# Mutants of a nanobody designed against a farnesol dehydrogenase-like protein

Target, a farnesol dehydrogenase-like protein from Neoptera: MVLSMDRWAGKVAIVTGASSGIGEAIAERLVERGMKVVGVARRKERLDELAKRTSDKKGKFYPMQGDVSKEEDILRVFKWTRENLGPVDVLVNNAGIGCQSGGTTSRDFQD

Starting nanobody, numbered sequentially: DVQLVESGGGLVQPGGSLRLSCAASESIPDIFLFAWYRQGPGEQRELVAVIIDEDFRIYADSVKGRFTISRDNAKNMVYLLMSNLRPEDTAVYYCNRNVGAPWGQGTQVTVSS

Nothing was assayed; all structures and effects on binding were predicted.

## 1. D30V and V50T

Introduced into the binder, D30V and V50T compromised predicted affinity. CDR1 residue 30 lost its salt bridge to target R7, while T50 in CDR2 still lay against target I26. Binder F32 also left target W8 and V90, so lost charge pairing and lost packing may both have contributed.

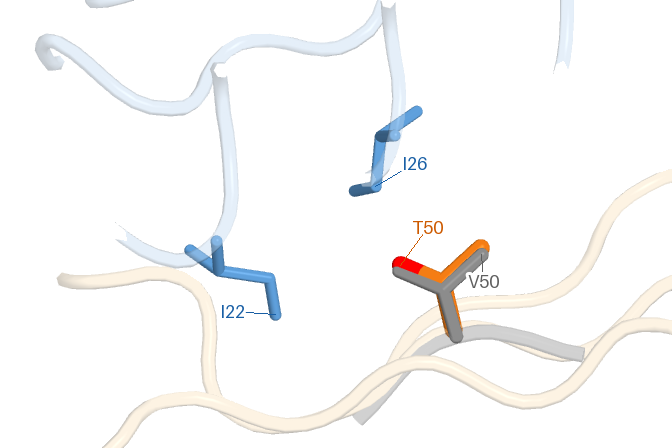
V50T beside target I22 and I26, with the old side chain gray, the new one orange and target residues blue. Only one of the repeated predictions is pictured each time, with dashes for its possible hydrogen bonds; some don't hold up in repeat predictions, and the text doesn't count them.

## 2. F32L and I58V

In the model, F32L and I58V strengthened the interface, and this mutant became the current lead. L32 kept contact with target W8 but gave up L30 and V90, while V58 retained target I22, A25 and I26. The binder shifted and its D53 lost a salt bridge to target R7. These contacts did not explain the gain.

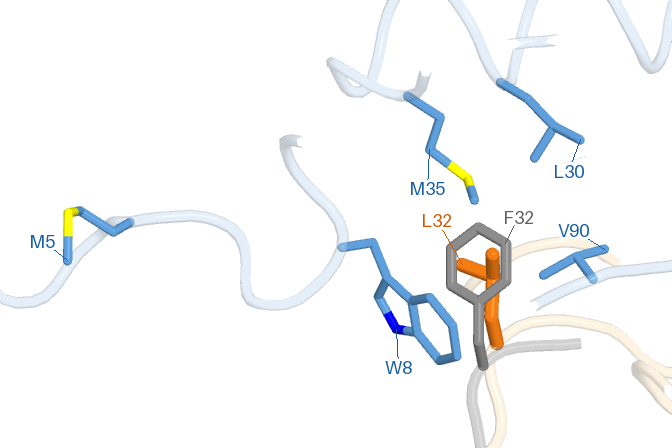
F32L among target W8, L30, M35 and V90.

## 3. V99F and G100L

Built from the current lead, the V99F/G100L mutant was predicted to be the weaker binder. CDR3 residue 99 traded target D89 and V90 for V92, keeping L91, and L100 only grazed that strand. The binder moved, perhaps to accommodate the combined bulk.

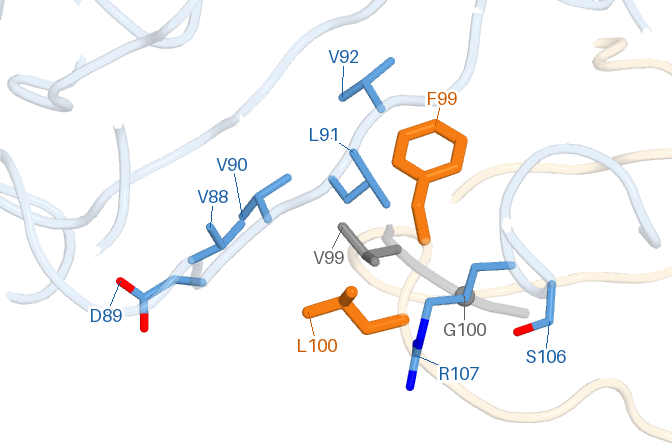
V99F and G100L along target V88 to V92.

## 4. F56D and N98D

The binder bearing F56D and N98D was predicted to engage the target more tightly than the current lead, and replaced it. Where F56 had simply rested against target R29, D56 added salt bridges to target R29 and R33. In a shifted pose, D98 stayed on target V90 and gained a backbone-to-backbone hydrogen bond with target L91. Either change could have helped.

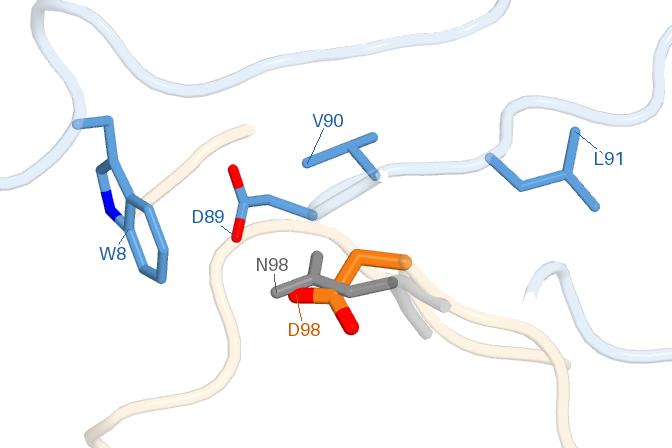
N98D near target D89, V90 and L91.

## 5. R57T and V99D

R57T and V99D seemed to leave computed affinity intact and were not retained. T57 made a backbone hydrogen bond to target R29, which the arginine had only brushed. Residue 99 left target D89 for a salt bridge with target R107 and a backbone hydrogen bond to Q110. The cost of desolvating polar groups may have offset these bonds.

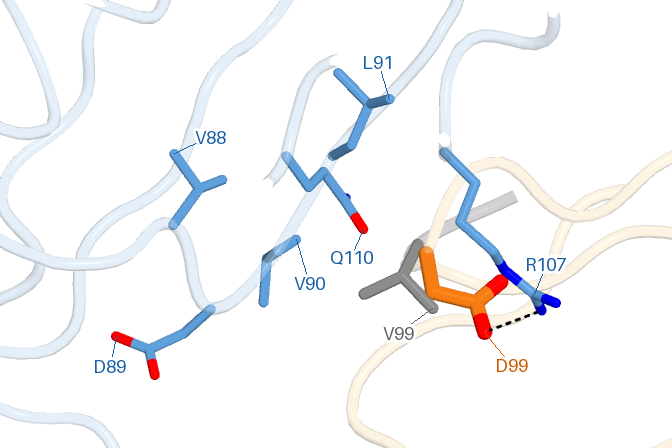
V99D with target D89, R107 and Q110.

## 6. D56Q and D98Y

The D56Q/D98Y mutant was expected to bind far less avidly than the current lead. Neutral Q56 still touched target R29 and R33, hydrogen bonding to the latter, but the salt bridges were gone. Y98 lost both the packing against target V90 and the backbone bond to L91, so separate parts of the interface probably suffered together.

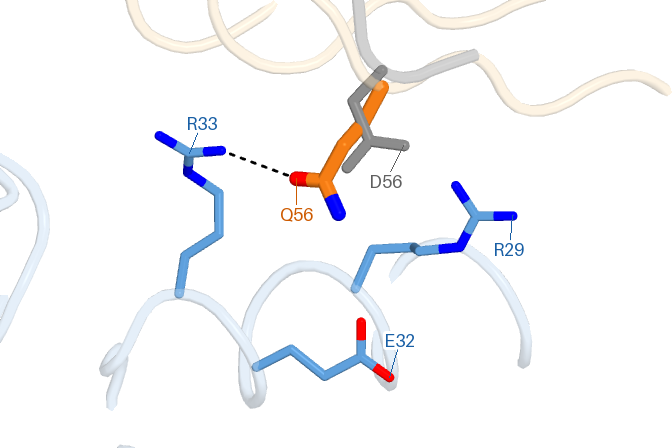
D56Q facing target R29, E32 and R33.

## 7. I52T and V58H

With I52T and V58H introduced, predicted affinity was conserved and the current lead stood. T52 largely withdrew from target R29, L30 and R33, while H58 kept target I22 and I26 and exchanged R29 for A25. A new hydrogen bond from binder D53 to target W8 may have compensated.

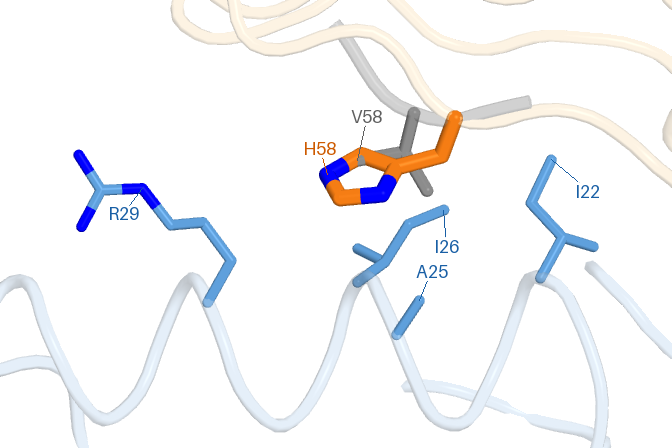
V58H against target I22, A25, I26 and R29.

## 8. L33R and D53E

According to the model, L33R and D53E greatly weakened the interface. Binder R33 pressed against target V92, which leucine had scarcely reached. E53 kept the salt bridge to target R7 and hydrogen bonded to W8, but no longer formed a salt bridge with target R33. Binder D98 also lost its backbone bond to target L91, possibly adding to the damage.

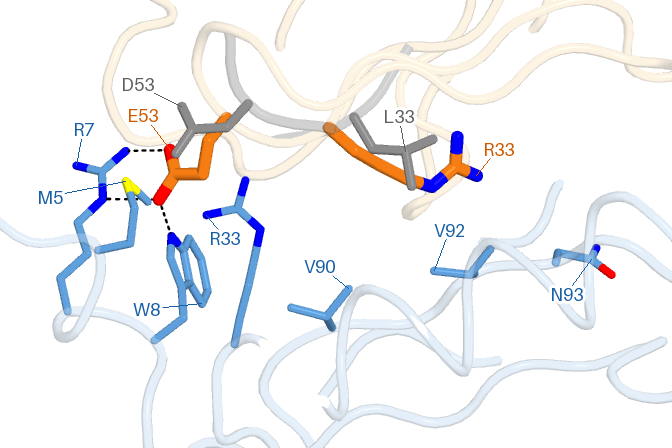
D53E and L33R with target R7, W8, R33 and V92.

## 9. P29S and I52Y

The P29S/I52Y mutant was a weaker predicted binder than the current lead. S29 lacked the backbone hydrogen bond that proline had made to target R7. Y52 reached target W8 instead of R33, and binder L32 left target M35, suggesting that CDR1 was less well seated.

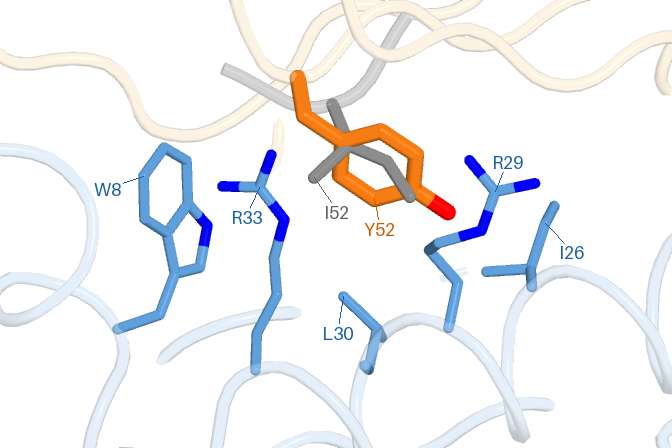
I52Y among target W8, R29, L30 and R33.

## 10. L32E and D98F

The binder carrying L32E and D98F was modelled to engage less tightly than the current lead. E32 lost target M35 and only skimmed W8, consistent with a charge being ill suited to that nonpolar patch. F98 lay across target L91 and V92 but forfeited the backbone bond.

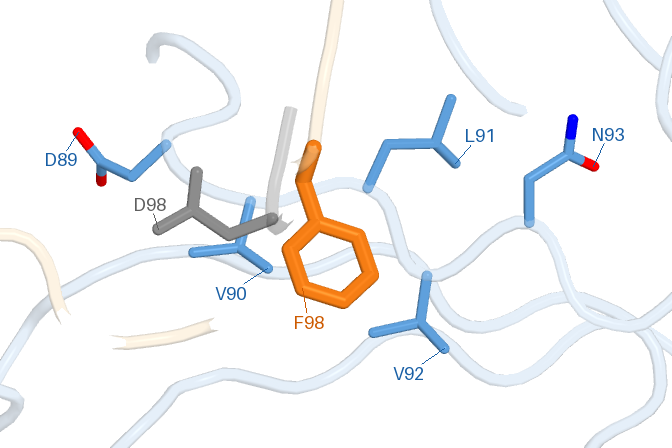
D98F beside target V90, L91 and V92.

## 11. V58I and G100L

V58I and G100L appeared to leave predicted affinity unchanged and were dropped. I58 added target A25 to valine's contacts, and L100 met target L91, whereas glycine had only hovered near target T104 and T105. The extra nonpolar contact brought no evident benefit.

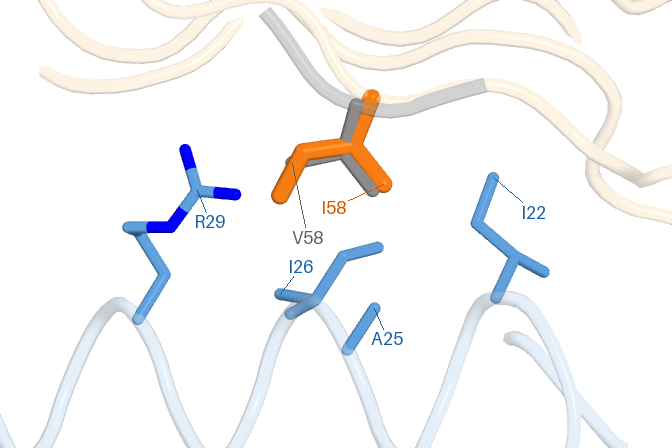
V58I with target I22, A25, I26 and R29.

## 12. I52F and V99Y

The I52F/V99Y mutant was expected to bind about as well as the current lead, which was kept. F52 gained target W8 and I26 but lost R33. Y99 extended from target D89 to S106 and Q110, hydrogen bonding to the S106 backbone. The pose shifted and binder L32 left target M35, so gains and losses may have cancelled.

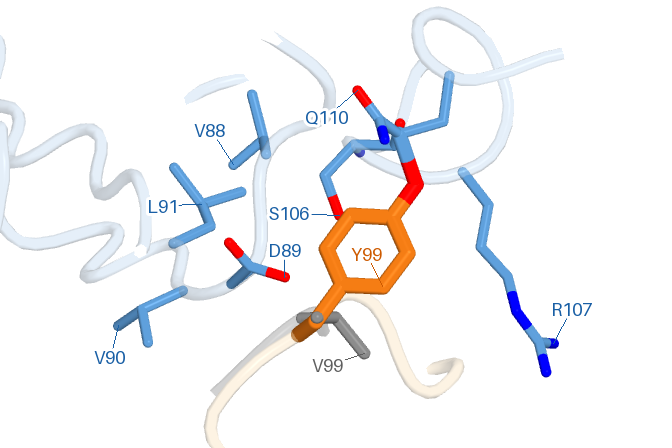
V99Y near target D89, S106 and Q110.

## 13. Y59W and D98Y

Introducing Y59W and D98Y reduced predicted affinity. Residue 59 remained at the fringe of target I22. Y98 held target V90 but lost the backbone bond to L91, the more plausible cause of the decline.

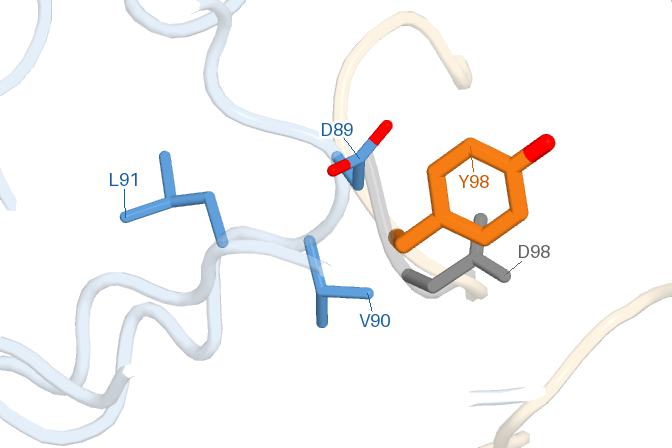
D98Y alongside target D89, V90 and L91.

## 14. P29E and G100F

The model indicated that P29E and G100F strengthened the interface, making this mutant the current lead. E29 preserved the backbone bond to target R7. F100 settled against target L91, N93 and S106, where glycine had offered almost no contact. The ring probably contributed, although it was not tested alone.

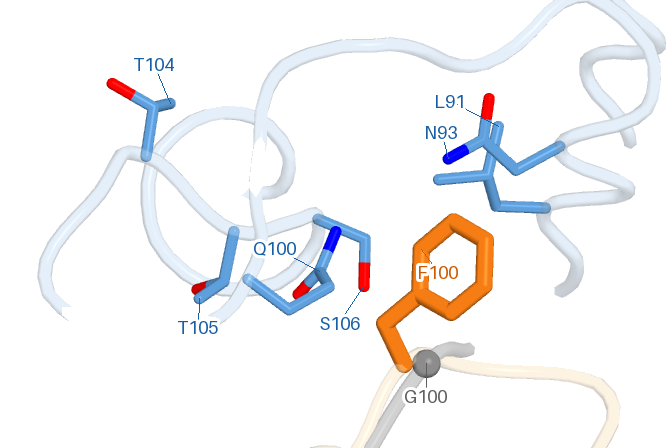
G100F amid target L91, N93 and S106.

## 15. D98Y and F100N

Derived from the current lead, the D98Y/F100N mutant was computed to be the weaker binder. Y98 again lost the backbone bond to target L91. The smaller, polar N100 retained target L91 but not N93 or S106. New contacts from binder V99 along the target strand apparently did not compensate.

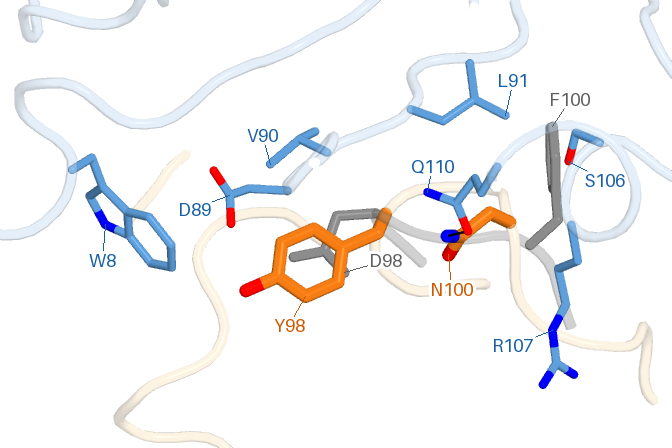
F100N and D98Y near target V90, L91 and S106.

## 16. D98E and F100L

The binder with D98E and F100L was predicted to hold the target less tightly than the current lead. E98 reproduced the contacts of aspartate, while L100 kept target L91 and N93 but lost S106. The binder also shifted. Either the missing ring or the longer acid could have been responsible.

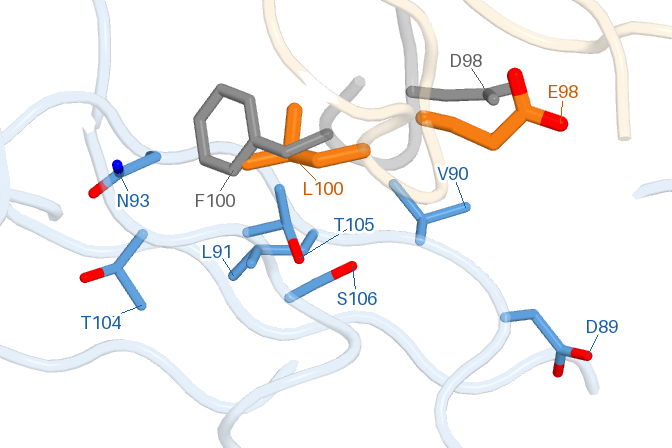
F100L and D98E with target V90, L91, N93 and S106.

## 17. E29G and I31M

E29G and I31M seemed to diminish computed affinity. G29 kept the backbone bond to target R7, and residue 31 still only grazed target W8. The contacts offered no explanation, though glycine may have loosened CDR1.

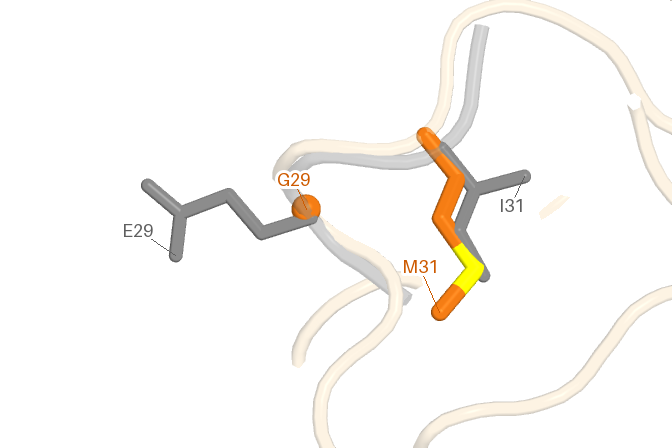
E29G and I31M, with no target residue near enough to draw.

## 18. D56N and D98N

The D56N/D98N mutant was expected to bind less avidly than the current lead. N56 replaced packing and a salt bridge with a hydrogen bond to target R29, while N98 kept its contacts with target V90 and L91. Because both mutations preserved size, the result pointed to lost charge, most visibly at position 56.

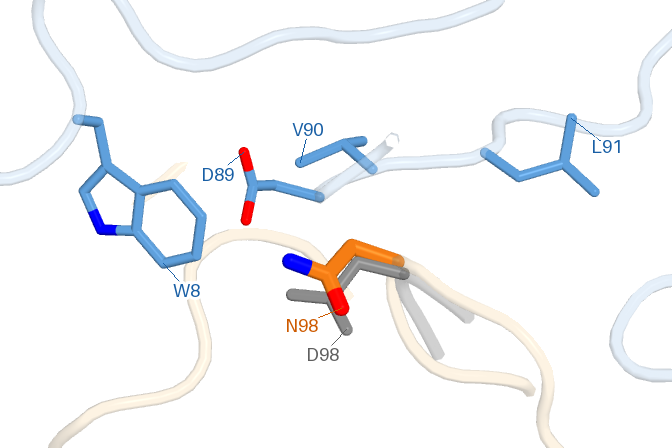
D98N next to target D89, V90 and L91.

## What the target wants from a binder

The best design, mutant 14, carried P29E, F32L, F56D, I58V, N98D and G100F, and was predicted to bind far better than the start.

Its sequence: DVQLVESGGGLVQPGGSLRLSCAASESIEDILLFAWYRQGPGEQRELVAVIIDEDDRVYADSVKGRFTISRDNAKNMVYLLMSNLRPEDTAVYYCNRDVFAPWGQGTQVTVSS

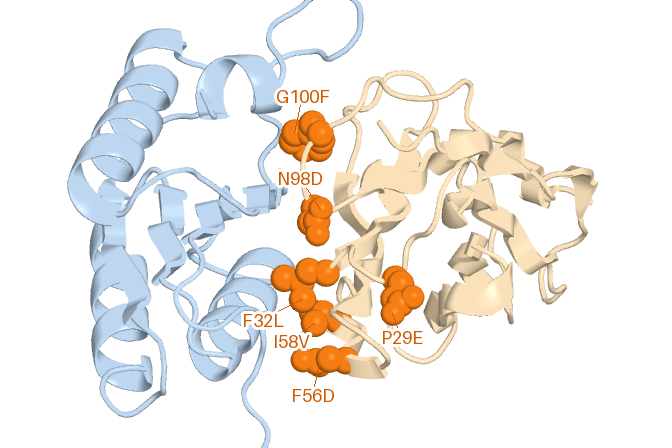
The final complex, with the target pale blue, the binder pale orange and mutated side chains as orange spheres.

Because mutations came in pairs, individual preferences remained inferences. The predictions favored aspartates at binder positions 30, 53 and 56, facing target R7, R33 and R29 respectively. They also favored nonpolar contact nearby: leucine at 32 against target W8 and M35, and L47, V50, I52 and V58 along the target helix from I22 to R33, with some latitude at 52 and 58. In CDR3, they favored aspartate at 98, its backbone bonded to target L91, and phenylalanine at 100.

The changes to avoid, as all appeared only in weaker predicted binders, included neutralizing binder D30 or D56, charging position 32 or 33, placing an aromatic residue at 98, and exchanging F100 for a smaller side chain.